# Reviewing a minibinder against a Flavobacteriaceae lipocalin-like protein

This site on a lipocalin-like domain-containing protein from Flavobacteriaceae posed a mixed chemical problem. Built largely from loops, it set hydrophobic side chains among polar groups, which are costly to bury without a partner.

Target sequence: MNLKVMSLFKNKLLFLSLFIFIQLSCSDDENEACTDKIIETTSLENEYGCINTKFGMEINLTDDFMVITNQEDFERLVTGDCQPDIDFSTYDLIIGKKQLTTGNDSIDYQLIENCETNTYILEVTFKQNNTLIAPNLTYHRLIPKLPQTADVIVDITEN

Starting 92-residue minibinder: GLSLADFTDEDMNAMFEILTDIMLEVLKENPDIEDPEELRELVKKRLKENPDDYLKGKGGMDAEEIIEVLDRVSEDDEIFKNILSTAKRYLQ

The two are predicted to dock like this:
Amino acid sequence: MNLKVMSLFKNKLLFLSLFIFIQLSCSDDENEACTDKIIETTSLENEYGCINTKFGMEINLTDDFMVITNQEDFERLVTGDCQPDIDFSTYDLIIGKKQLTTGNDSIDYQLIENCETNTYILEVTFKQNNTLIAPNLTYHRLIPKLPQTADVIVDITEN
Amino acid sequence: GLSLADFTDEDMNAMFEILTDIMLEVLKENPDIEDPEELRELVKKRLKENPDDYLKGKGGMDAEEIIEVLDRVSEDDEIFKNILSTAKRYLQ
């Protein structure tokens, strides 16, 4: 069936053909509700009063991340100066390591739900400065607990 | 040992600015340095021997703390190799 047939009846029958193609190709897309969503997140600093966590927390990762979902794993995997009792009934923790190329002023976070792929993307932006100490930093974010089937990725930018 | 939880992000940035200033001075005076560990040792020596030149008016920090922070954040030799290369390019 060619594209001319899709428009073959400008009248009522055209709407029927359009409905058929819409259902075949865009059952989720036609709803217009499939837009990426920004999900509110928080930090160990805000919730538990930790400071200097990007230098003071350690995890055995090399330019990688993981999602920690319970207190036992947090205590086993994460060492250093920030060791709170995290409310894992409310939160999951994304934590990772990044070797930077210059000094770092701050780390910004945004969590986005990609509705087309059902993927949760933590956008991590390292705001750099001109100092020469190029550290291997710990980044981390407390996020709402995700569905067990959720895929999580981290998307890193250095500015 | 030193707890990094005693230093805010602002404290860490101030220490890194001091260390960067010292590194650039050492490299201007010793442009032939090829060994990143030589740079690190000369920076530590300069800070230990002349603390007031770099720390005057910056209350709450001393040379030994800054040196320990440098050691803690730069334990990986690859970090020092990158620092030396970057600093030489910066001075061009």

All structures and binding outcomes here were computed, not measured. Initially, the binder's N-terminal loop met target N52 and D81, while its helices lay against target F55, Q99 and the loop containing L132 and I133.

## Trial 1: L to S at position 24

The predicted binding change for L to S at position 24 was a large decrease. In helix 1, binder L24 had rested against target L132; the serine variant could not be placed reliably. Losing hydrophobic cover was a plausible cause, and leucine stayed.

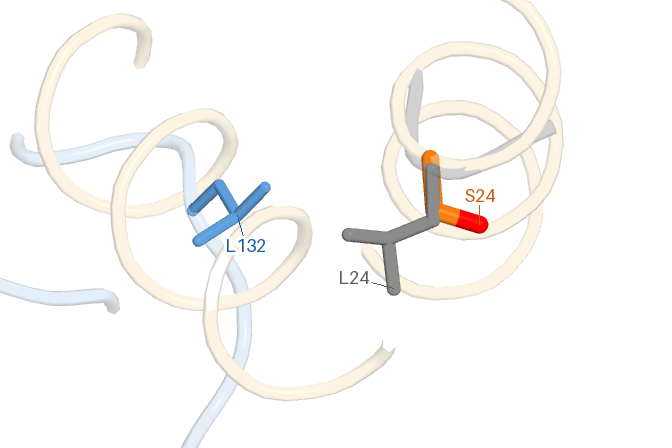
L to S at position 24, overlaid on the earlier pose, with the old side chain gray, the new one orange and target L132 blue. Throughout, dashed lines are the polar contacts of just the one model drawn; the text follows the consensus of the predictions, so the two can differ.

## Trial 2: L to A at position 4

With L to A at position 4, predicted affinity decreased relative to the best design so far. This loop residue still touched target F55 and kept its backbone hydrogen bond to target N52, but lost that to D81. Alanine probably filled the space less well, and was dropped.

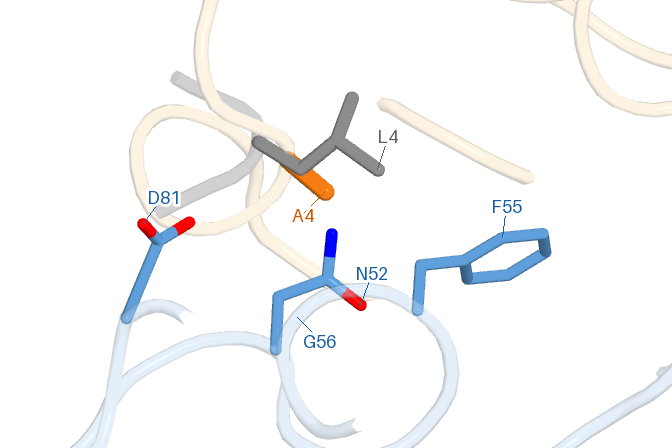
L to A at position 4, beside target N52, F55, G56 and D81.

## Trial 3: M to W at position 12, I to V at position 83

Next to the best design so far, this pair was predicted to bind worse. In helix 1, W12 retained contact with target F55 and added a hydrogen bond to N52; in helix 5, V83 still met target L132 and I133. However, binder L4 left target F55, and the N-terminal backbone bonds to target D81 disappeared. Neither edit was isolated or kept.

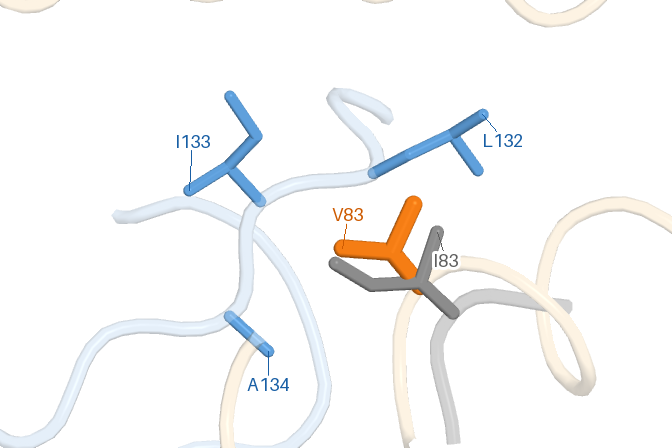
I to V at position 83, beside target L132, I133 and A134.

## Trial 4: D to S at position 9

D to S at position 9 brought a decrease in predicted binding and was dropped. Either helix 1 residue only grazed target N52 and K54. Binder N13 gained a hydrogen bond to the target N104 backbone, while binder F16 left target T131. These shifts offered no clear explanation.

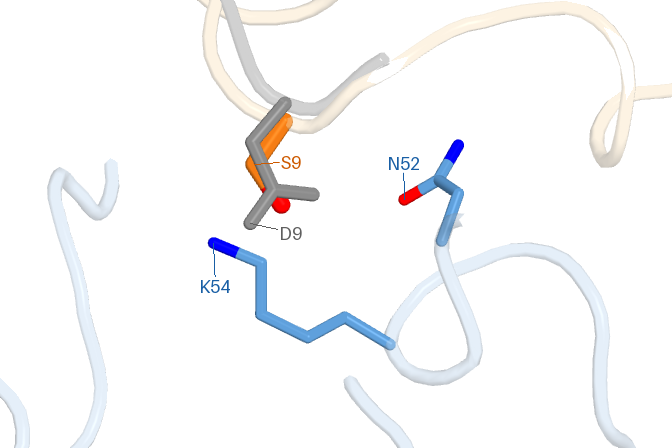
D to S at position 9, near target N52 and K54.

## Trial 5: T to M at position 20

With T to M at position 20, predicted affinity fell far below that of the best design so far. In helix 1, T20 had touched target T131 and L132 and hydrogen-bonded to the L132 backbone. Methionine gave no reliable pose, suggesting that this loop needed a compact polar partner. Threonine stayed.

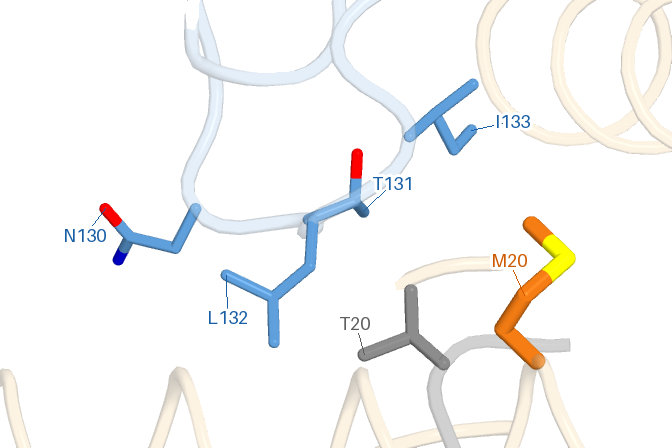
T to M at position 20, beside target N130, T131, L132 and I133.

## Trial 6: A to Y at position 5, M to I at position 23

This variant and the best design so far were predicted to bind about equally well. In the binder's loop, Y5 reached target G56 and G80 and hydrogen-bonded to the G56 and D81 backbones, but the loop's own backbone bonds to D81 were lost. In helix 1, I23 kept target L132 and lost I133. Gains may have offset losses; neither edit was kept.

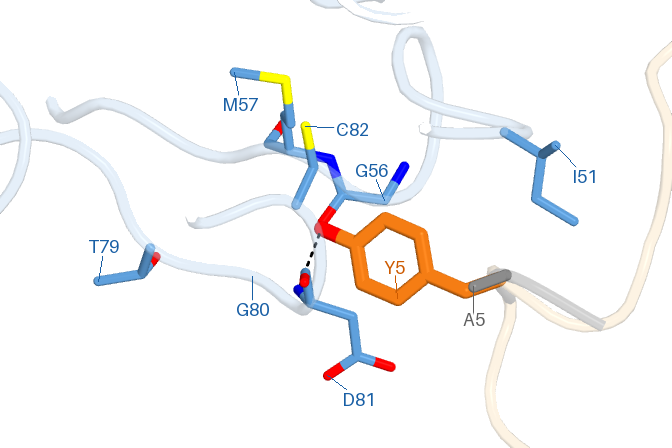
A to Y at position 5, near target G56, G80 and D81.

## Trial 7: L to Y at position 4, T to I at position 20

The predicted binding change for this pair was a large decrease, and it was discarded. No dependable pose emerged to compare with L4 against target F55 or T20 against target L132. Isoleucine lacks threonine's hydrogen-bonding hydroxyl, a possible cause, but this trial alone could not separate the edits.

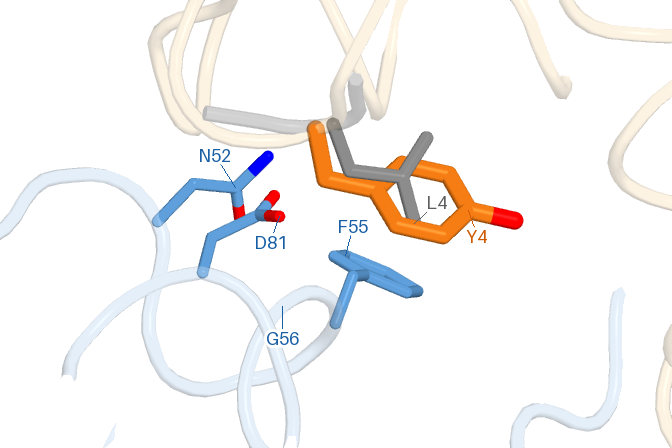
L to Y at position 4, beside target N52, F55, G56 and D81.

## Trial 8: L to Y at position 4

With L to Y at position 4 alone, predicted affinity increased greatly relative to the best design so far. Y4 preserved the backbone bonds to target N52 and D81 and lay against G56 as well as F55. Its broad ring probably covered this helical patch better. Y4 was carried forward, and the result implicated isoleucine in the preceding loss.

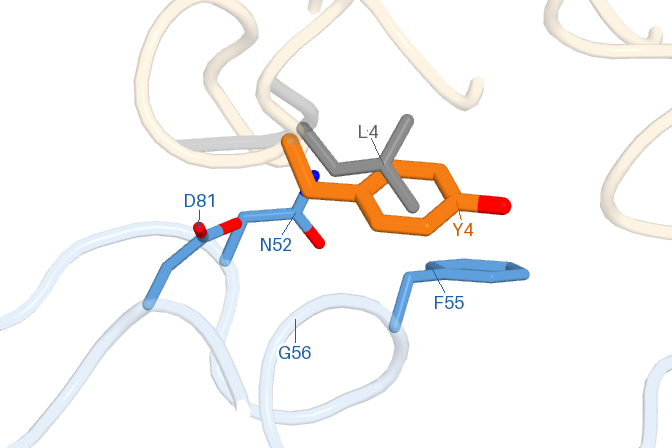
L to Y at position 4, beside target N52, F55, G56 and D81.

## Trial 9: D to R at position 9, E to K at position 78

Next to the best design so far, this pair was predicted to bind far worse. R9 merely brushed target K54, D105 and S106, and position 78 in helix 5 had no lasting partner before or after. Binder V73 lost target F55, and binder I83 lost target I133. The charge reversals may have disturbed the fit, but their shares were unresolved. Both were dropped.

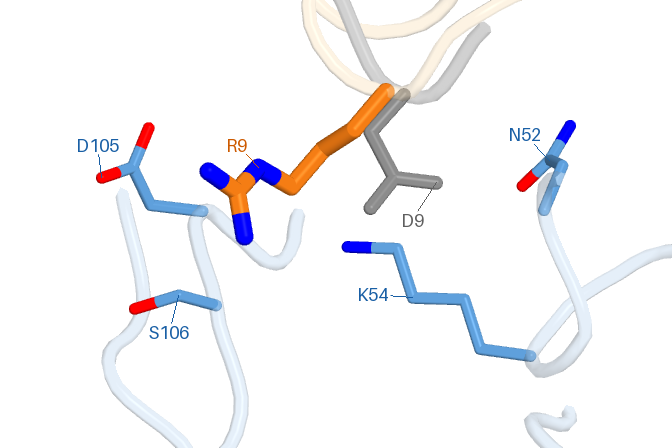
D to R at position 9, near target N52, K54, D105 and S106.

## Trial 10: T to D at position 20, E to Q at position 78

The predicted binding change for this pair was an increase. D20 kept threonine's contacts and added a hydrogen bond to the target I133 backbone, plausibly because a carboxylate can accept bonds from neighbouring amides. Q78, like E78, had no steady partner.

Binder R72 in helix 4 gained a salt bridge with target E58, binder V73 moved from target F55 to P135, and binder I83 and T86 drew away from target L132. The contacts pointed toward D20, but neither edit was isolated. Both were carried forward with Y4.

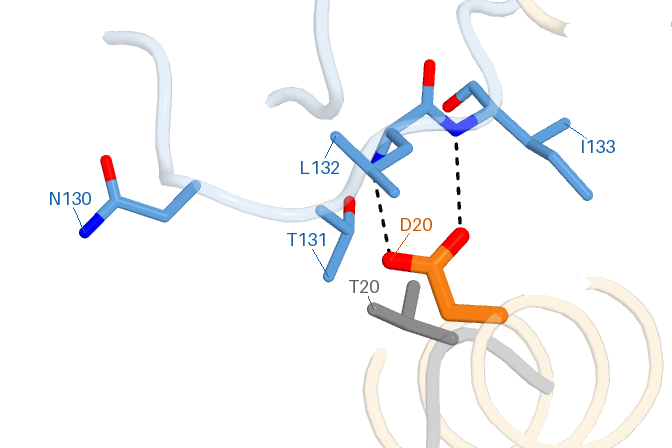
T to D at position 20, beside target N130, T131, L132 and I133.

## Trial 11: I to S at position 79

With I to S at position 79, predicted affinity decreased relative to the best design so far. This helix 5 residue traded packing against target Q99 for a hydrogen bond, while the salt bridge and binder V73's contact with target P135 vanished. Isoleucine's bulk may have steadied the helices, and it stayed.

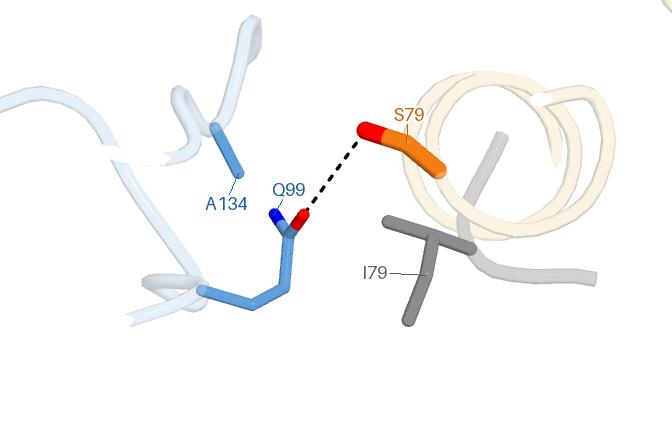
I to S at position 79, beside target Q99 and A134.

## Trial 12: I to S at position 79, T to N at position 86

Next to the best design so far, this pair was predicted to bind worse. S79 again bonded to target Q99. Where T86 in helix 5 had grazed target L132, N86 pressed against it and bonded to the T101 and L132 backbones. These additions apparently did not repay losses including the salt bridge and binder D20's bond to target I133. Neither edit was kept.

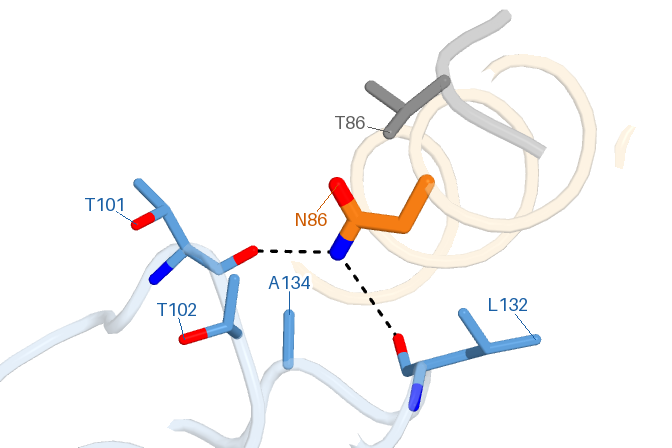
T to N at position 86, near target T101, T102, L132 and A134.

## Trial 13: T to N at position 86

T to N at position 86 alone brought a decrease in predicted binding and was dropped. N86 now had no persistent contact, suggesting that its earlier bonds depended on S79. The salt bridge, binder D20's bond to target I133 and binder V73's contact with target P135 were lost.

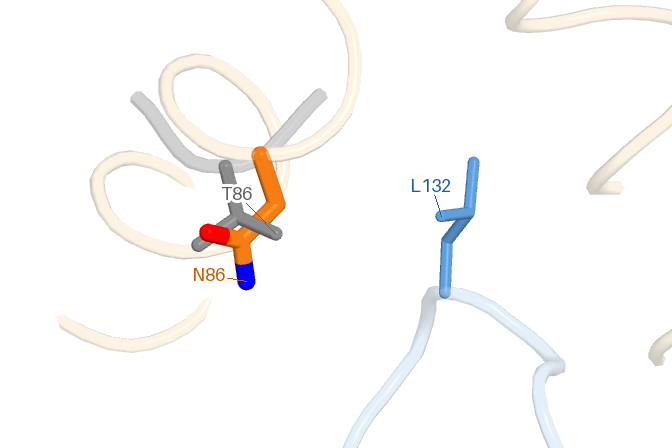
T to N at position 86, near target L132.

## Trial 14: D to N at position 76

With D to N at position 76, predicted affinity roughly matched that of the best design so far. Neither loop residue engaged the target steadily, so this charge probably mattered little. Binder F16 gained contact with target T131 and P135 without evident benefit, and D76 stayed.

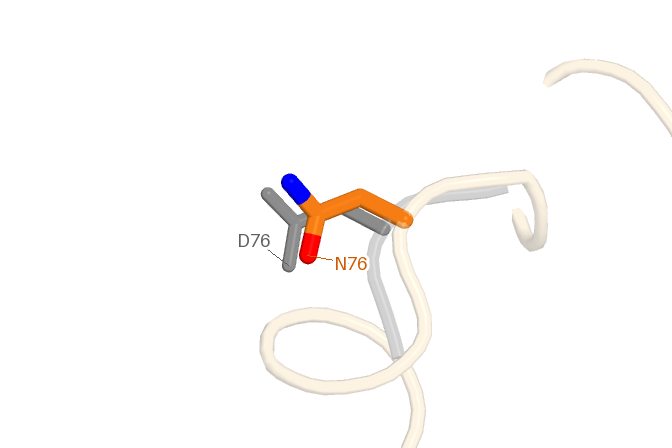
D to N at position 76, with no target residue close enough to draw.

## Trial 15: Y to K at position 4

Next to the best design so far, Y to K at position 4 was predicted to make binding far worse. K4 kept target G56 and the backbone bond to N52, but lost packing against N52 and F55 and the bond to D81. A flexible, charged chain seemed a poor substitute for the ring, which stayed.

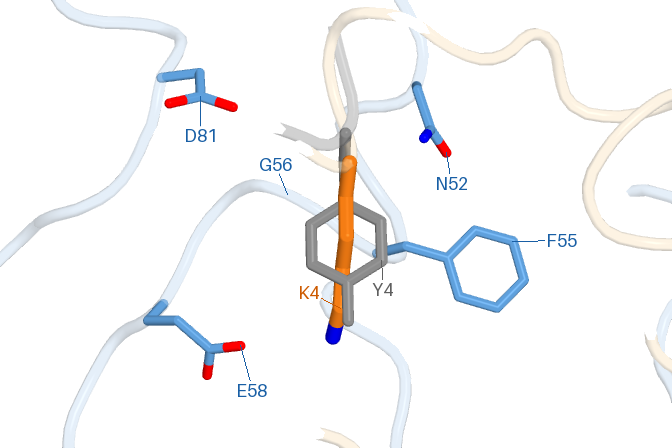
Y to K at position 4, near target N52, F55, G56, E58 and D81.

## Trial 16: Y to L at position 4, A to S at position 5

The predicted binding change for this pair was a large decrease. Their backbone bonds survived, but L4 no longer nestled against target N52, nor S5 against target D81. Binder helix 4 lost contact with target E58, I133 and P135. Trial 8 suggested that removing tyrosine contributed; serine's share was unknown. Both were dropped.

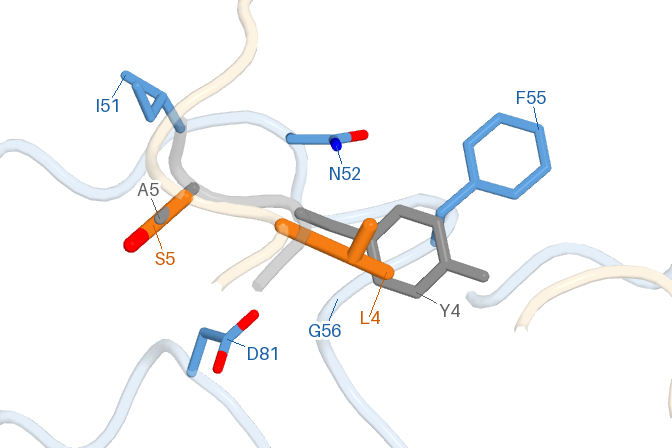
Y to L at position 4 and A to S at position 5, near target N52, F55, G56 and D81.

## Trial 17: S to N at position 3, I to S at position 79

With these edits, predicted affinity decreased relative to the best design so far. Loop position 3 only skimmed target D81 either way, while S79 scarcely reached target Q99 and A134. The salt bridge and the target P135 contact disappeared, as with S79 alone. Neither edit was kept.

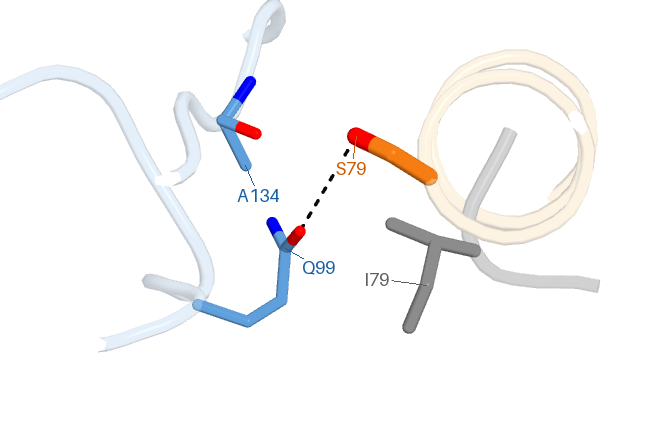
I to S at position 79, beside target Q99 and A134.

## The resulting design

The overall best combined L to Y at position 4, T to D at position 20 and E to Q at position 78. It was predicted to bind far better than the start, with a confidently modelled interface.

Final sequence: GLSYADFTDEDMNAMFEILDDIMLEVLKENPDIEDPEELRELVKKRLKENPDDYLKGKGGMDAEEIIEVLDRVSEDDQIFKNILSTAKRYLQ

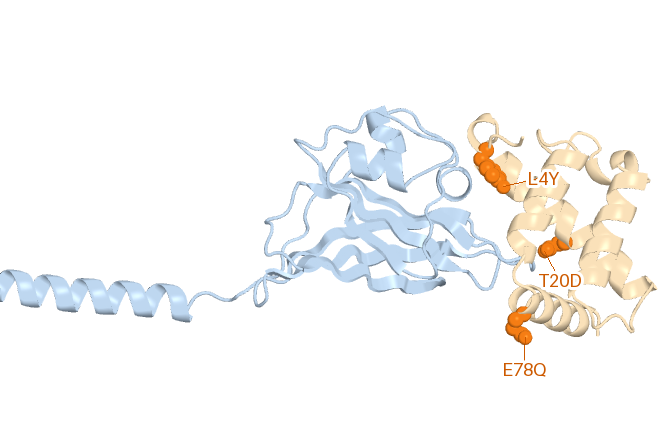
The final complex, with the target pale blue, the binder pale orange and the changed side chains as orange spheres.

## What this target wants from a binder

The predictions favored tyrosine at binder position 4 against target F55 and G56, with the surrounding backbone bonded to target N52 and D81. At position 20 they favored a short hydrogen-bonding side chain facing the target L132 and I133 backbone, with aspartate, tested alongside Q78, faring best.

Hydrophobic support came from binder M12, F16, M23, L24, V73, I79 and I83, and binder R72 paired with target E58. The predictions disfavored alanine or lysine at position 4, hydrophobic replacements at 20, serine at 9, 24 or 79, asparagine at 86, and reversing the charges at 9 and 78 together. They generally favored preserving this arrangement over adding hydrogen bonds at its expense.